Target: DUF2442 domain-containing protein from Pseudomonadota.

Target sequence: MYPSVKHVVPAEDYTLSIDFDNGERGTLDMKPFLDFGVFQRLKDRAAFNRVRVVFDTVEWDTGIDLDPEFVYRKCRLLNTQQSDAPTHISESAKPA

Starting nanobody, numbered sequentially along the chain: QVQLQESGGGLVQAGGSLRLSCAASGGTSSIVLMGWFRQAPGKEREFVAASNRLDNYPYYADSVRGRFTISRDNAKNTVYLEMNSLKPEDTAVYYCAATNSLSSRYYDPSRWNFWGQGTQVTVSS

A model of the two together, with the target as the first chain:
């Protein structure tokens, strides 16, 4: 079963920084997919940057979305089990 | 324009096997997801199985999971559906389909852009 996307930030290198509702965080590299189907439209930098969380996944303003299981499978997860110290973006206090 | 060509349908006894093939040509870079739907007499078209080209991940309807296997040959832009342990309720016209997105609603036939002509599969008891 896949966790839901809670937060997404696009980067200039066509990657997405993603936070999941289970506390995991990772990076999804979209570059390998930009030559196919509707994703070809995301080569436009402005279009790529207009991404948001919709329901349990991400959606671009053009209406392009991703299967949420795909998002989780392809995300390169940060090594969060090691330190378990999520203070770097720490909107929430330590137990928050 | 993407064109889809199915082959491999036919008549088999219950418990038997068939292998369907679907080859894509024309504009194949527009294809992200490719697979099969089926339509039995008097019923609506329903999702069977698909494979995405991004990481080859297979998707199955619950009714066929464990009995059908989807696979692909990227060099030929072809997907295969190996149907095993066939039941009379698998009798239907099987349509190859392809779409240009990886929508969370891939089971919905209205989300698919390209369709083959269909091939009949008949499973006798």
């Amino acid at each position: 079963m896949y966790p839901s996307v809670k937060h997404v930030v696009p980067a200039e290198d066509y990657t997405l920084s993603i936070d999941f509702d289970n506390g995991e965080r990772g990076t999804l590299d979209m570059k390998p997919f930009l030559d196919f189907g509707v994703f070809q439209r995301l080569k436009d930098r402005a279009a790529f940057n207009r991404v948001r969380v919709v329901f349990d996944t991400v959606e671009w303003d053009t209406g392009i979305d991703l299967d949420p299981e795909f998002v989780y499978r392809k995300c390169r997860l940060l090594n969060t089990q090691q330190s378990d110290a999520p203070t770097h973006i720490s909107e929430s206090a330590k137990p928050a | 324009q993407v064109q889809l060509q199915e082959s491999g349908g036919g008549l088999v006894q219950a418990g038997g096997s068939l292998r369907l093939s679907c080859a894509a040509s024309g504009g194949t870079s527009s294809i992200v997801l490719m697979g099969w739907f089926r339509q039995a007499p008097g019923k609506e078209r329903e999702f069977v199985a698909a494979s995405n080209r991004l990481d080859n991940y297979p998707y199955y309807a619950d009714s066929v999971r464990g009995r059908f296997t989807i696979s692909r040959d990227n060099a030929k832009n072809t997907v295969y559906l190996e149907m095993n342990s066939l039941k009379p309720e698998d009798t239907a016209v099987y349509y190859c389909a392809a779409t240009n997105s990886l929508s969370s609603r891939y089971y919905d036939p209205s989300r698919w852009n390209f369709w083959g002509q269909g091939t009949q599969v008949t499973v006798s008891s």

All structures and binding changes described here come from a model's predictions of each variant's interface, not from measurements.

## D55Y

Problem: What happens when the binder's D55, in CDR2, becomes tyrosine?

Solution: Predicted affinity decreases sharply. D55 forms a salt bridge with target R73 and rests against target F70 and K74, whereas the variant cannot be placed reliably on the target. A small acid probably suits this positively charged helix better than a bulky, neutral ring. The edit is dropped.

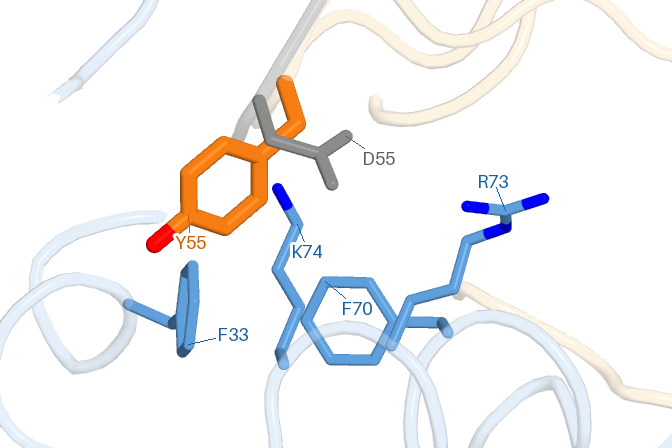
D55Y near target F70, R73 and K74, with the old side chain gray, the new one orange and target residues blue. These views use one predicted model apiece and draw its polar contacts as dashes; the text follows the consensus of the predictions, so the two can differ.

## R53Y

Problem: How does R53Y, also in CDR2, compare with the parent sequence?

Solution: The two perform about equally in silico. R53 lies against target F36, while tyrosine only grazes it. Neither the charge nor close side-chain packing seems essential here. The parent sequence stays.

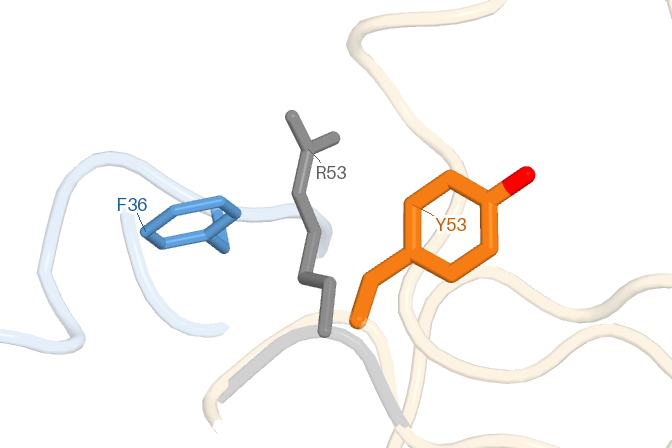
R53Y beside target F36.

## N100Y and L102Y

Problem: What do N100Y and L102Y do together in CDR3?

Solution: The predicted effect is negative. In the parent sequence, N100 touches target V38, and L102 sits against target F39, D67 and F70. They also make backbone hydrogen bonds to V38 and D67, respectively. The variant has no dependable pose. The rings may crowd this closely fitted loop, but neither edit can be blamed alone, and both are dropped.

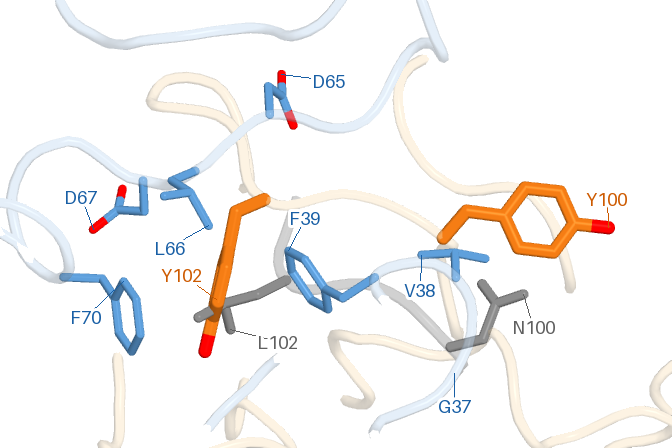
N100Y and L102Y near target V38, F39, D67 and F70.

## L102V

Problem: How does the smaller hydrophobic side chain of L102V fare in CDR3?

Solution: It underperforms in silico. Leucine's fit against target F39, D67 and F70 gives way to an uncertain binding pose. Valine is shorter and branches nearer the backbone, so shape probably matters here as well as hydrophobicity. L102 stays.

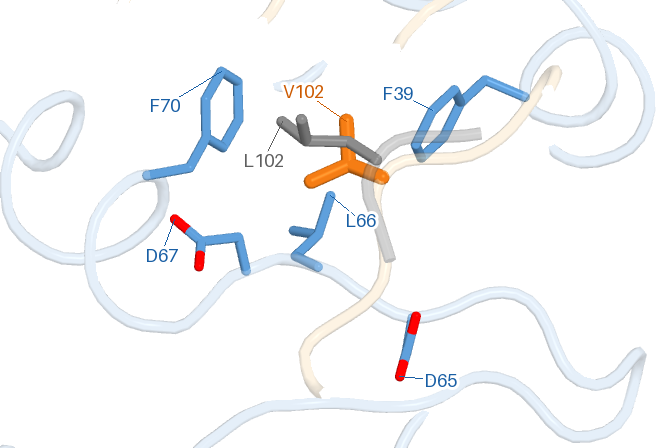
L102V near target F39, D67 and F70.

## N100D

Problem: What follows from N100D, which turns a CDR3 amide into an acid?

Solution: Predicted affinity increases. D100 keeps asparagine's packing and backbone hydrogen bond with target V38, and adds contact with target G37. The similarly sized side chain may fit this loop more snugly, though no salt bridge appears to explain a role for its charge. N100D joins the parent sequence.

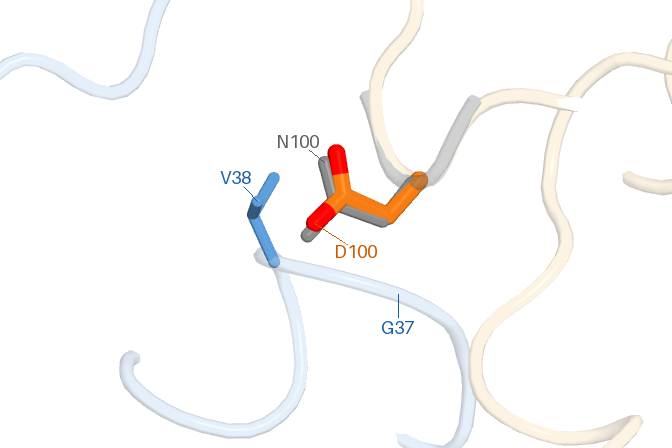
N100D beside target G37 and V38.

## S103R

Problem: What is the effect of S103R in CDR3?

Solution: The variant underperforms in silico. Like serine, arginine only brushes target D65 and D67, forming no salt bridge with either. Elsewhere, binder D55 loses target F70 and binder D100 loses target G37, while new contacts appear with target K74, D65 and D67. The long side chain may shift the fit unfavorably. S103 stays.

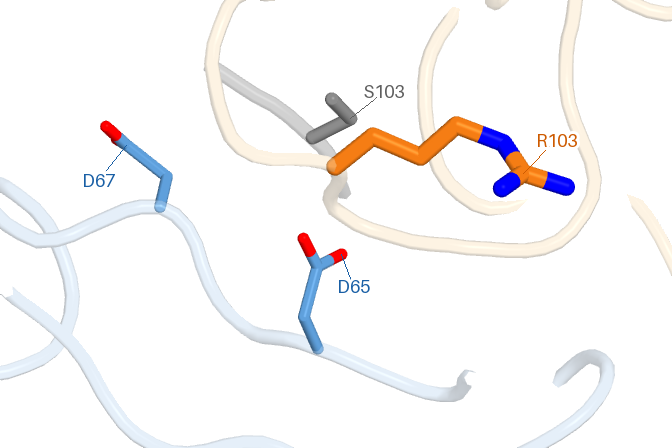
S103R near target D65 and D67.

## Y57A

Problem: What happens when Y57A removes a ring from CDR2?

Solution: Predicted affinity is essentially unchanged. Y57 hydrogen-bonds to target E69 and leans on target R73, while alanine hardly reaches R73. These tyrosine contacts appear to contribute little at this stage. With no gain, the parent sequence keeps Y57.

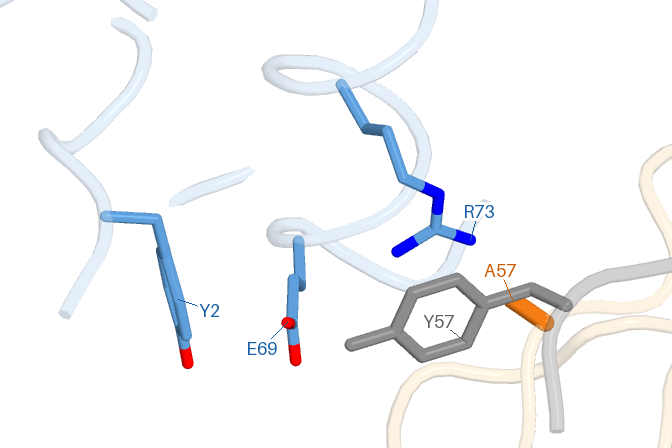
Y57A near target E69 and R73.

## S29H

Problem: Does S29H, in CDR1, change the prediction?

Solution: The predicted effect is neutral. Histidine keeps serine's backbone hydrogen bond to target G37 and adds packing against target F36, but binder Y57 loses its hydrogen bond to target E69. The gain and loss may cancel, or both may be minor. The edit is not kept.

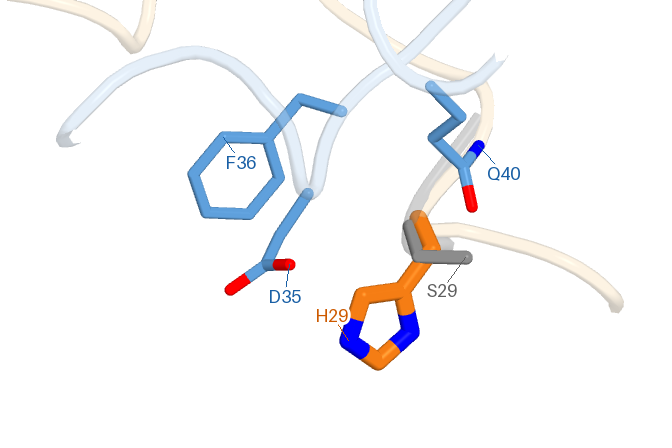
S29H near target D35, F36 and Q40.

## R53P

Problem: How does CDR2 respond to R53P?

Solution: Predicted affinity decreases. Proline loses the contact with target F36, and binder L54 loses target F70, although binder S104 gains a hydrogen bond to target D65. Since tyrosine is tolerated at position 53 with little contact, proline's backbone constraint may be the trouble, displacing the neighboring leucine. R53 stays.

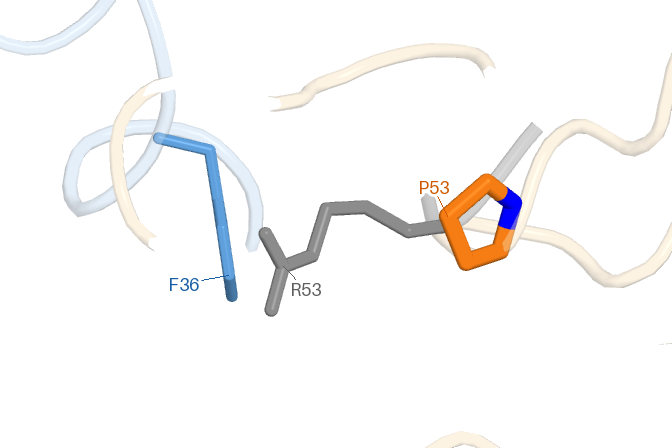
R53P beside target F36.

## D100L

Problem: What does the hydrophobic edit D100L do in CDR3?

Solution: Its predicted effect is negative. The backbone hydrogen bond to target V38 survives, but packing against target G37 and V38 disappears. Binder D55 also loses target F70, despite gains elsewhere with target K74, E69 and D67. Taken with the asparagine and tyrosine variants, this suggests that position 100 prefers a small polar residue. D100 stays.

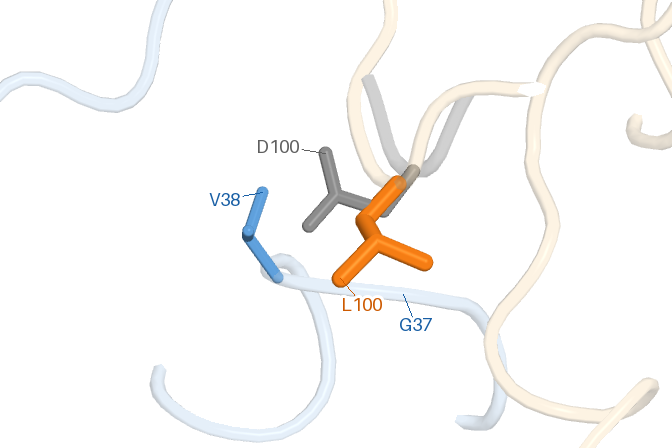
D100L beside target G37 and V38.

## D55V

Problem: How does D55V, a compact neutral replacement in CDR2, fare?

Solution: It underperforms by a wide margin in silico. Valine cannot reproduce aspartate's salt bridge to target R73, and no trustworthy pose emerges. Because both valine and tyrosine do poorly, lost charge is a likelier explanation than bulk alone. The edit is dropped.

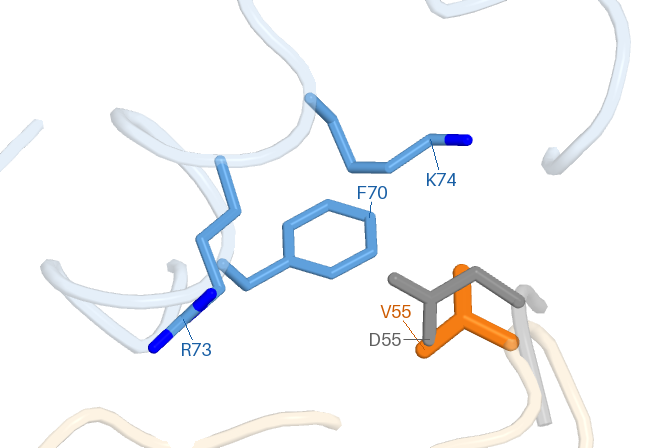
D55V near target F70, R73 and K74.

## S104R

Problem: What does S104R do in CDR3?

Solution: It outperforms the parent sequence in silico. Serine only skims target D67 and P68, whereas arginine lies against target F55 and forms a salt bridge with target D56. Its length and charge seem well matched to this aromatic and acidic pair. Binder S103 also gains a hydrogen bond to target D65, and binder Y57 and L102 gain packing on target E69 and D67, respectively. S104R is carried forward.

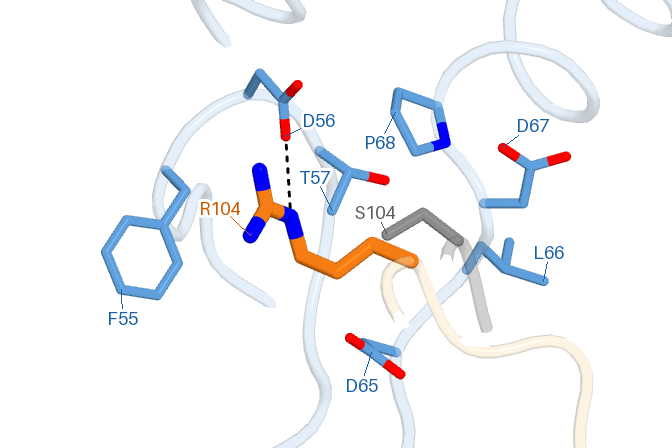
S104R near target F55, D56, D65 and D67.

## R105Y

Problem: What about R105Y, at the next CDR3 position?

Solution: Predicted affinity increases. R105 has no consistent target contact, and tyrosine makes only glancing contact with target F55 and D65. However, binder R104 gains a hydrogen bond to target D65 involving the backbone. The benefit may therefore be indirect, through better seating of the loop. R105Y is kept.

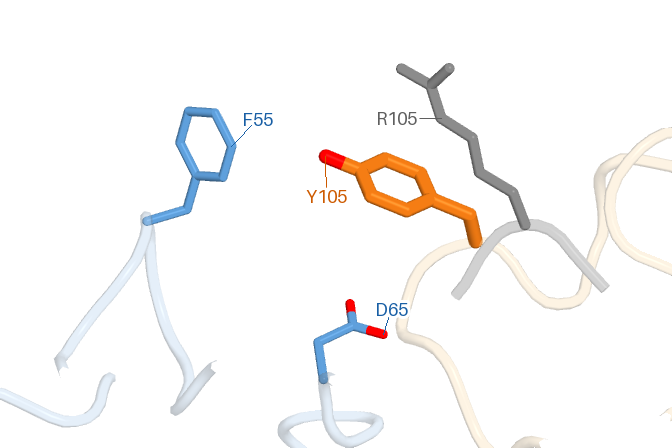
R105Y near target F55 and D65.

## P58L and Y106F

Problem: How do P58L in CDR2 and Y106F in CDR3 perform together?

Solution: The predicted effect is positive. Position 58 has no lasting target contact with either residue, and position 106 only grazes target D67 with either ring. Binder L54 gains packing on target F39, while binder Y59 loses packing on target D67. These contacts do not clearly explain the gain, and neither edit can be credited alone. Both enter the parent sequence.

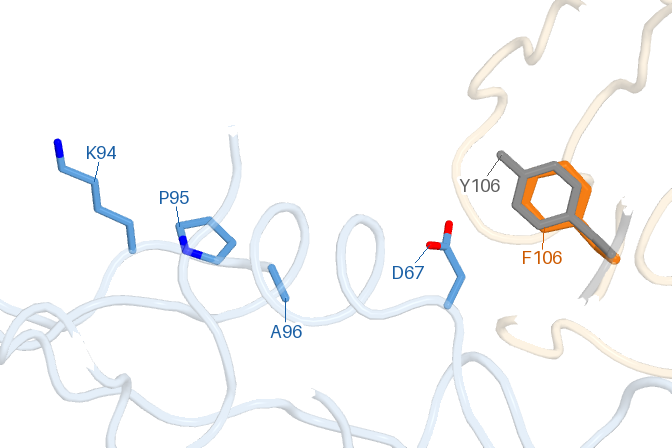
Y106F near target D67, K94, P95 and A96.

## L54V

Problem: What happens when L54V shortens a hydrophobic side chain in CDR2?

Solution: Predicted affinity decreases. L54 nestles among target F33, F36, F39 and F70. Valine keeps F33 and F36 and picks up target P32, but loses F39 and F70. Binder D55 also loses F70 and its salt bridge to target R73, and new packing elsewhere does not compensate. Leucine's reach probably helps hold CDR2 in this aromatic cluster, and L54 stays.

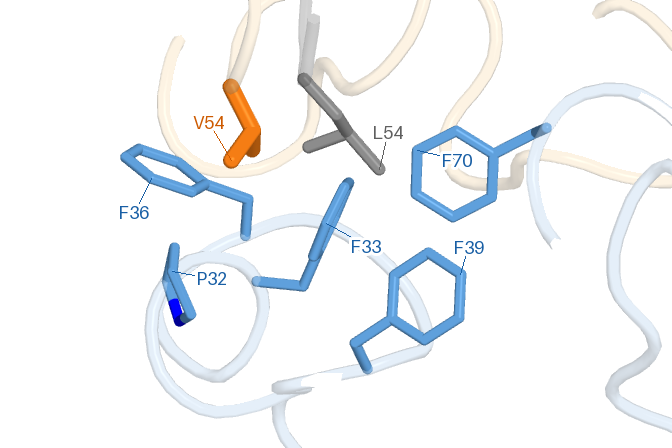
L54V among target P32, F33, F36, F39 and F70.

## L102N

Problem: How does L102N, a polar replacement of similar size, fare in CDR3?

Solution: The predicted effect is strongly negative. Asparagine keeps the contact with target F39 and the backbone hydrogen bond to target D67, but no longer packs against D67 or target F70. An amide is probably a poor partner for these phenylalanines. Alongside L102V, this points to a need for both leucine's shape and its nonpolar character. The edit is dropped.

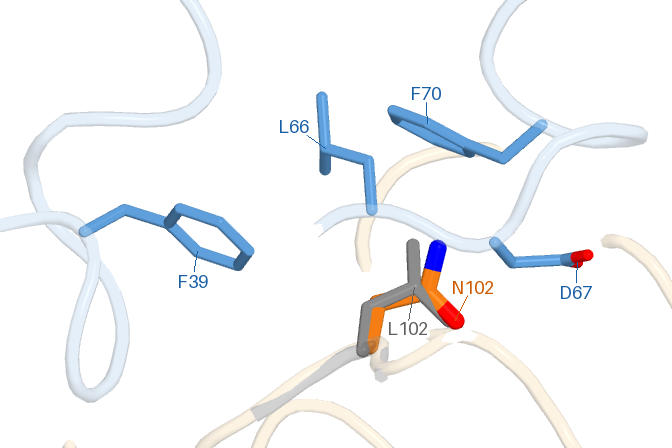
L102N near target F39, D67 and F70.

## D55T and Y59F

Problem: What is the joint effect of D55T and Y59F in CDR2?

Solution: The variant falls far behind in silico, and its placement on the target is uncertain. Threonine removes the charge that pairs with target R73, and phenylalanine lacks the hydroxyl of Y59, which hydrogen-bonds to target D67 and R73. The other position 55 variants suggest that D55T could suffice for the loss, leaving the role of Y59F unknown. Neither is kept.

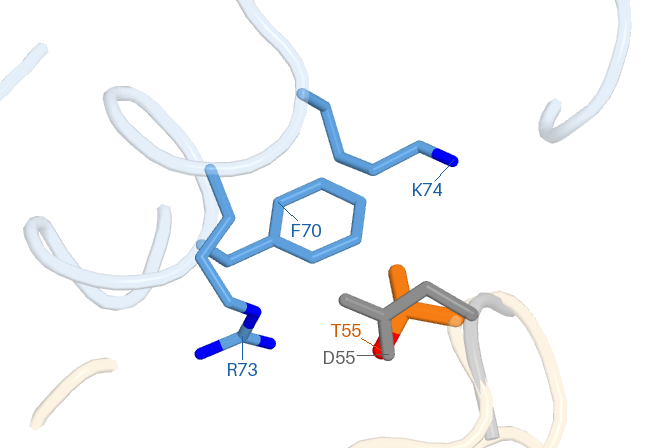
D55T near target F70, R73 and K74, with the variant laid onto the parent sequence's pose.

## S101Y and S103R

Problem: What comes of combining S101Y and S103R in CDR3?

Solution: Predicted affinity decreases steeply. Y101 keeps serine's contact with target V38, adds target I64, and hydrogen-bonds to target G63 and D65. R103, however, loses serine's hydrogen bond to D65. In CDR2, Y57 loses target E69 and Y59 loses its hydrogen bond to target D67. Added CDR3 contacts may come at the expense of CDR2's fit. S103R is unfavorable alone in an earlier parent sequence, but the share of S101Y is unresolved. Both are dropped.

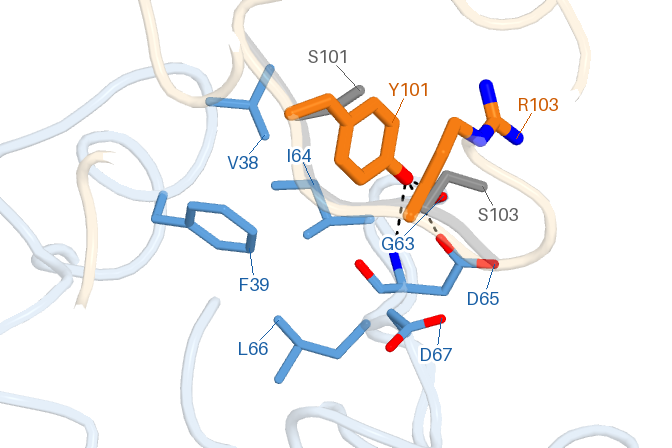
S101Y and S103R near target V38, G63, I64, D65 and D67.

## Y57K and L102F

Problem: How do Y57K in CDR2 and L102F in CDR3 fare together?

Solution: They greatly underperform in silico. K57 loses tyrosine's contacts with target E69 and brings a positive charge close to target R73. F102 retains leucine's contacts, but binder Y59, S103 and R104 lose interactions with target D67, D65 and F55, respectively. Since alanine is tolerated at position 57, charge repulsion or crowding by F102 is more plausible than loss of the tyrosine itself. The edits cannot be separated, and neither is kept.

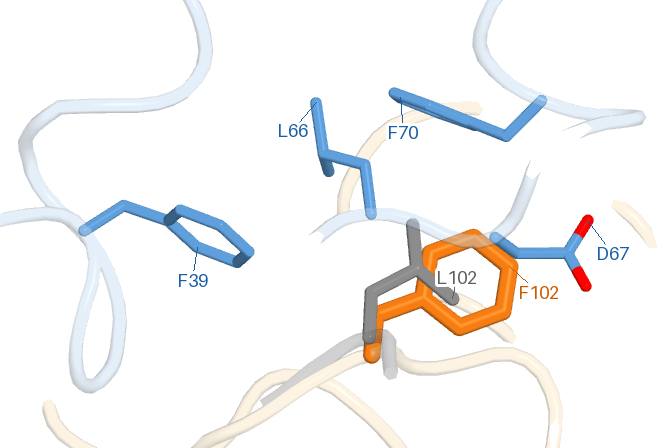
L102F near target F39, D67 and F70.

## The resulting design

The best design carries P58L, N100D, S104R, R105Y and Y106F. It far outperforms the starting nanobody in silico and has a confidently predicted interface.

Final sequence: QVQLQESGGGLVQAGGSLRLSCAASGGTSSIVLMGWFRQAPGKEREFVAASNRLDNYLYYADSVRGRFTISRDNAKNTVYLEMNSLKPEDTAVYYCAATDSLSRYFYDPSRWNFWGQGTQVTVSS

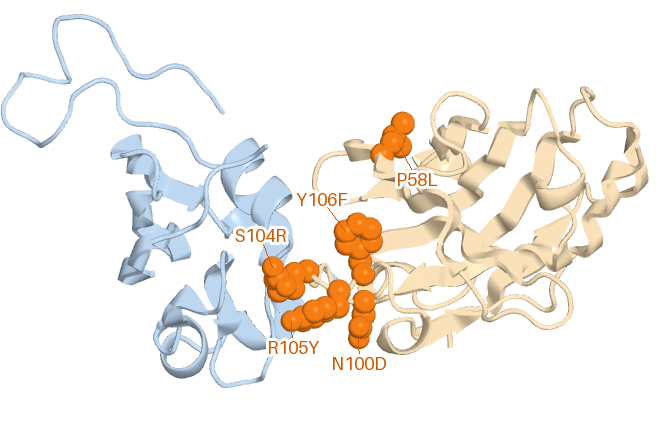
The final complex, with the target pale blue, the binder pale orange and side chains that differ from the start as orange spheres.

## What this target wants

The predictions favor leucines at binder positions 54 and 102, set against the target's cluster of F33, F36, F39 and F70, with binder V32 alongside. They also favor complementary charges on either side: binder D55 for target R73, and binder R104 for target D56 and the adjacent F55.

Small polar residues suit binder positions 100 and 103, with aspartate against target G37 and V38 and serine beside target D65. Backbone hydrogen bonds from binder positions 29, 100 and 102 run to target G37, V38 and D67. Tyrosine is favored at 105, perhaps indirectly, while L58 and F106 are supported only as a pair. Positions 29, 53 and 57 tolerate some change without predicted gain.

The predictions argue against neutralizing D55, shortening either key leucine, making position 102 polar, or introducing proline at 53, leucine at 100 or arginine at 103. A positive charge facing target R73 is also suspect. Extra contacts appear useful only when the rest of the interface stays in place.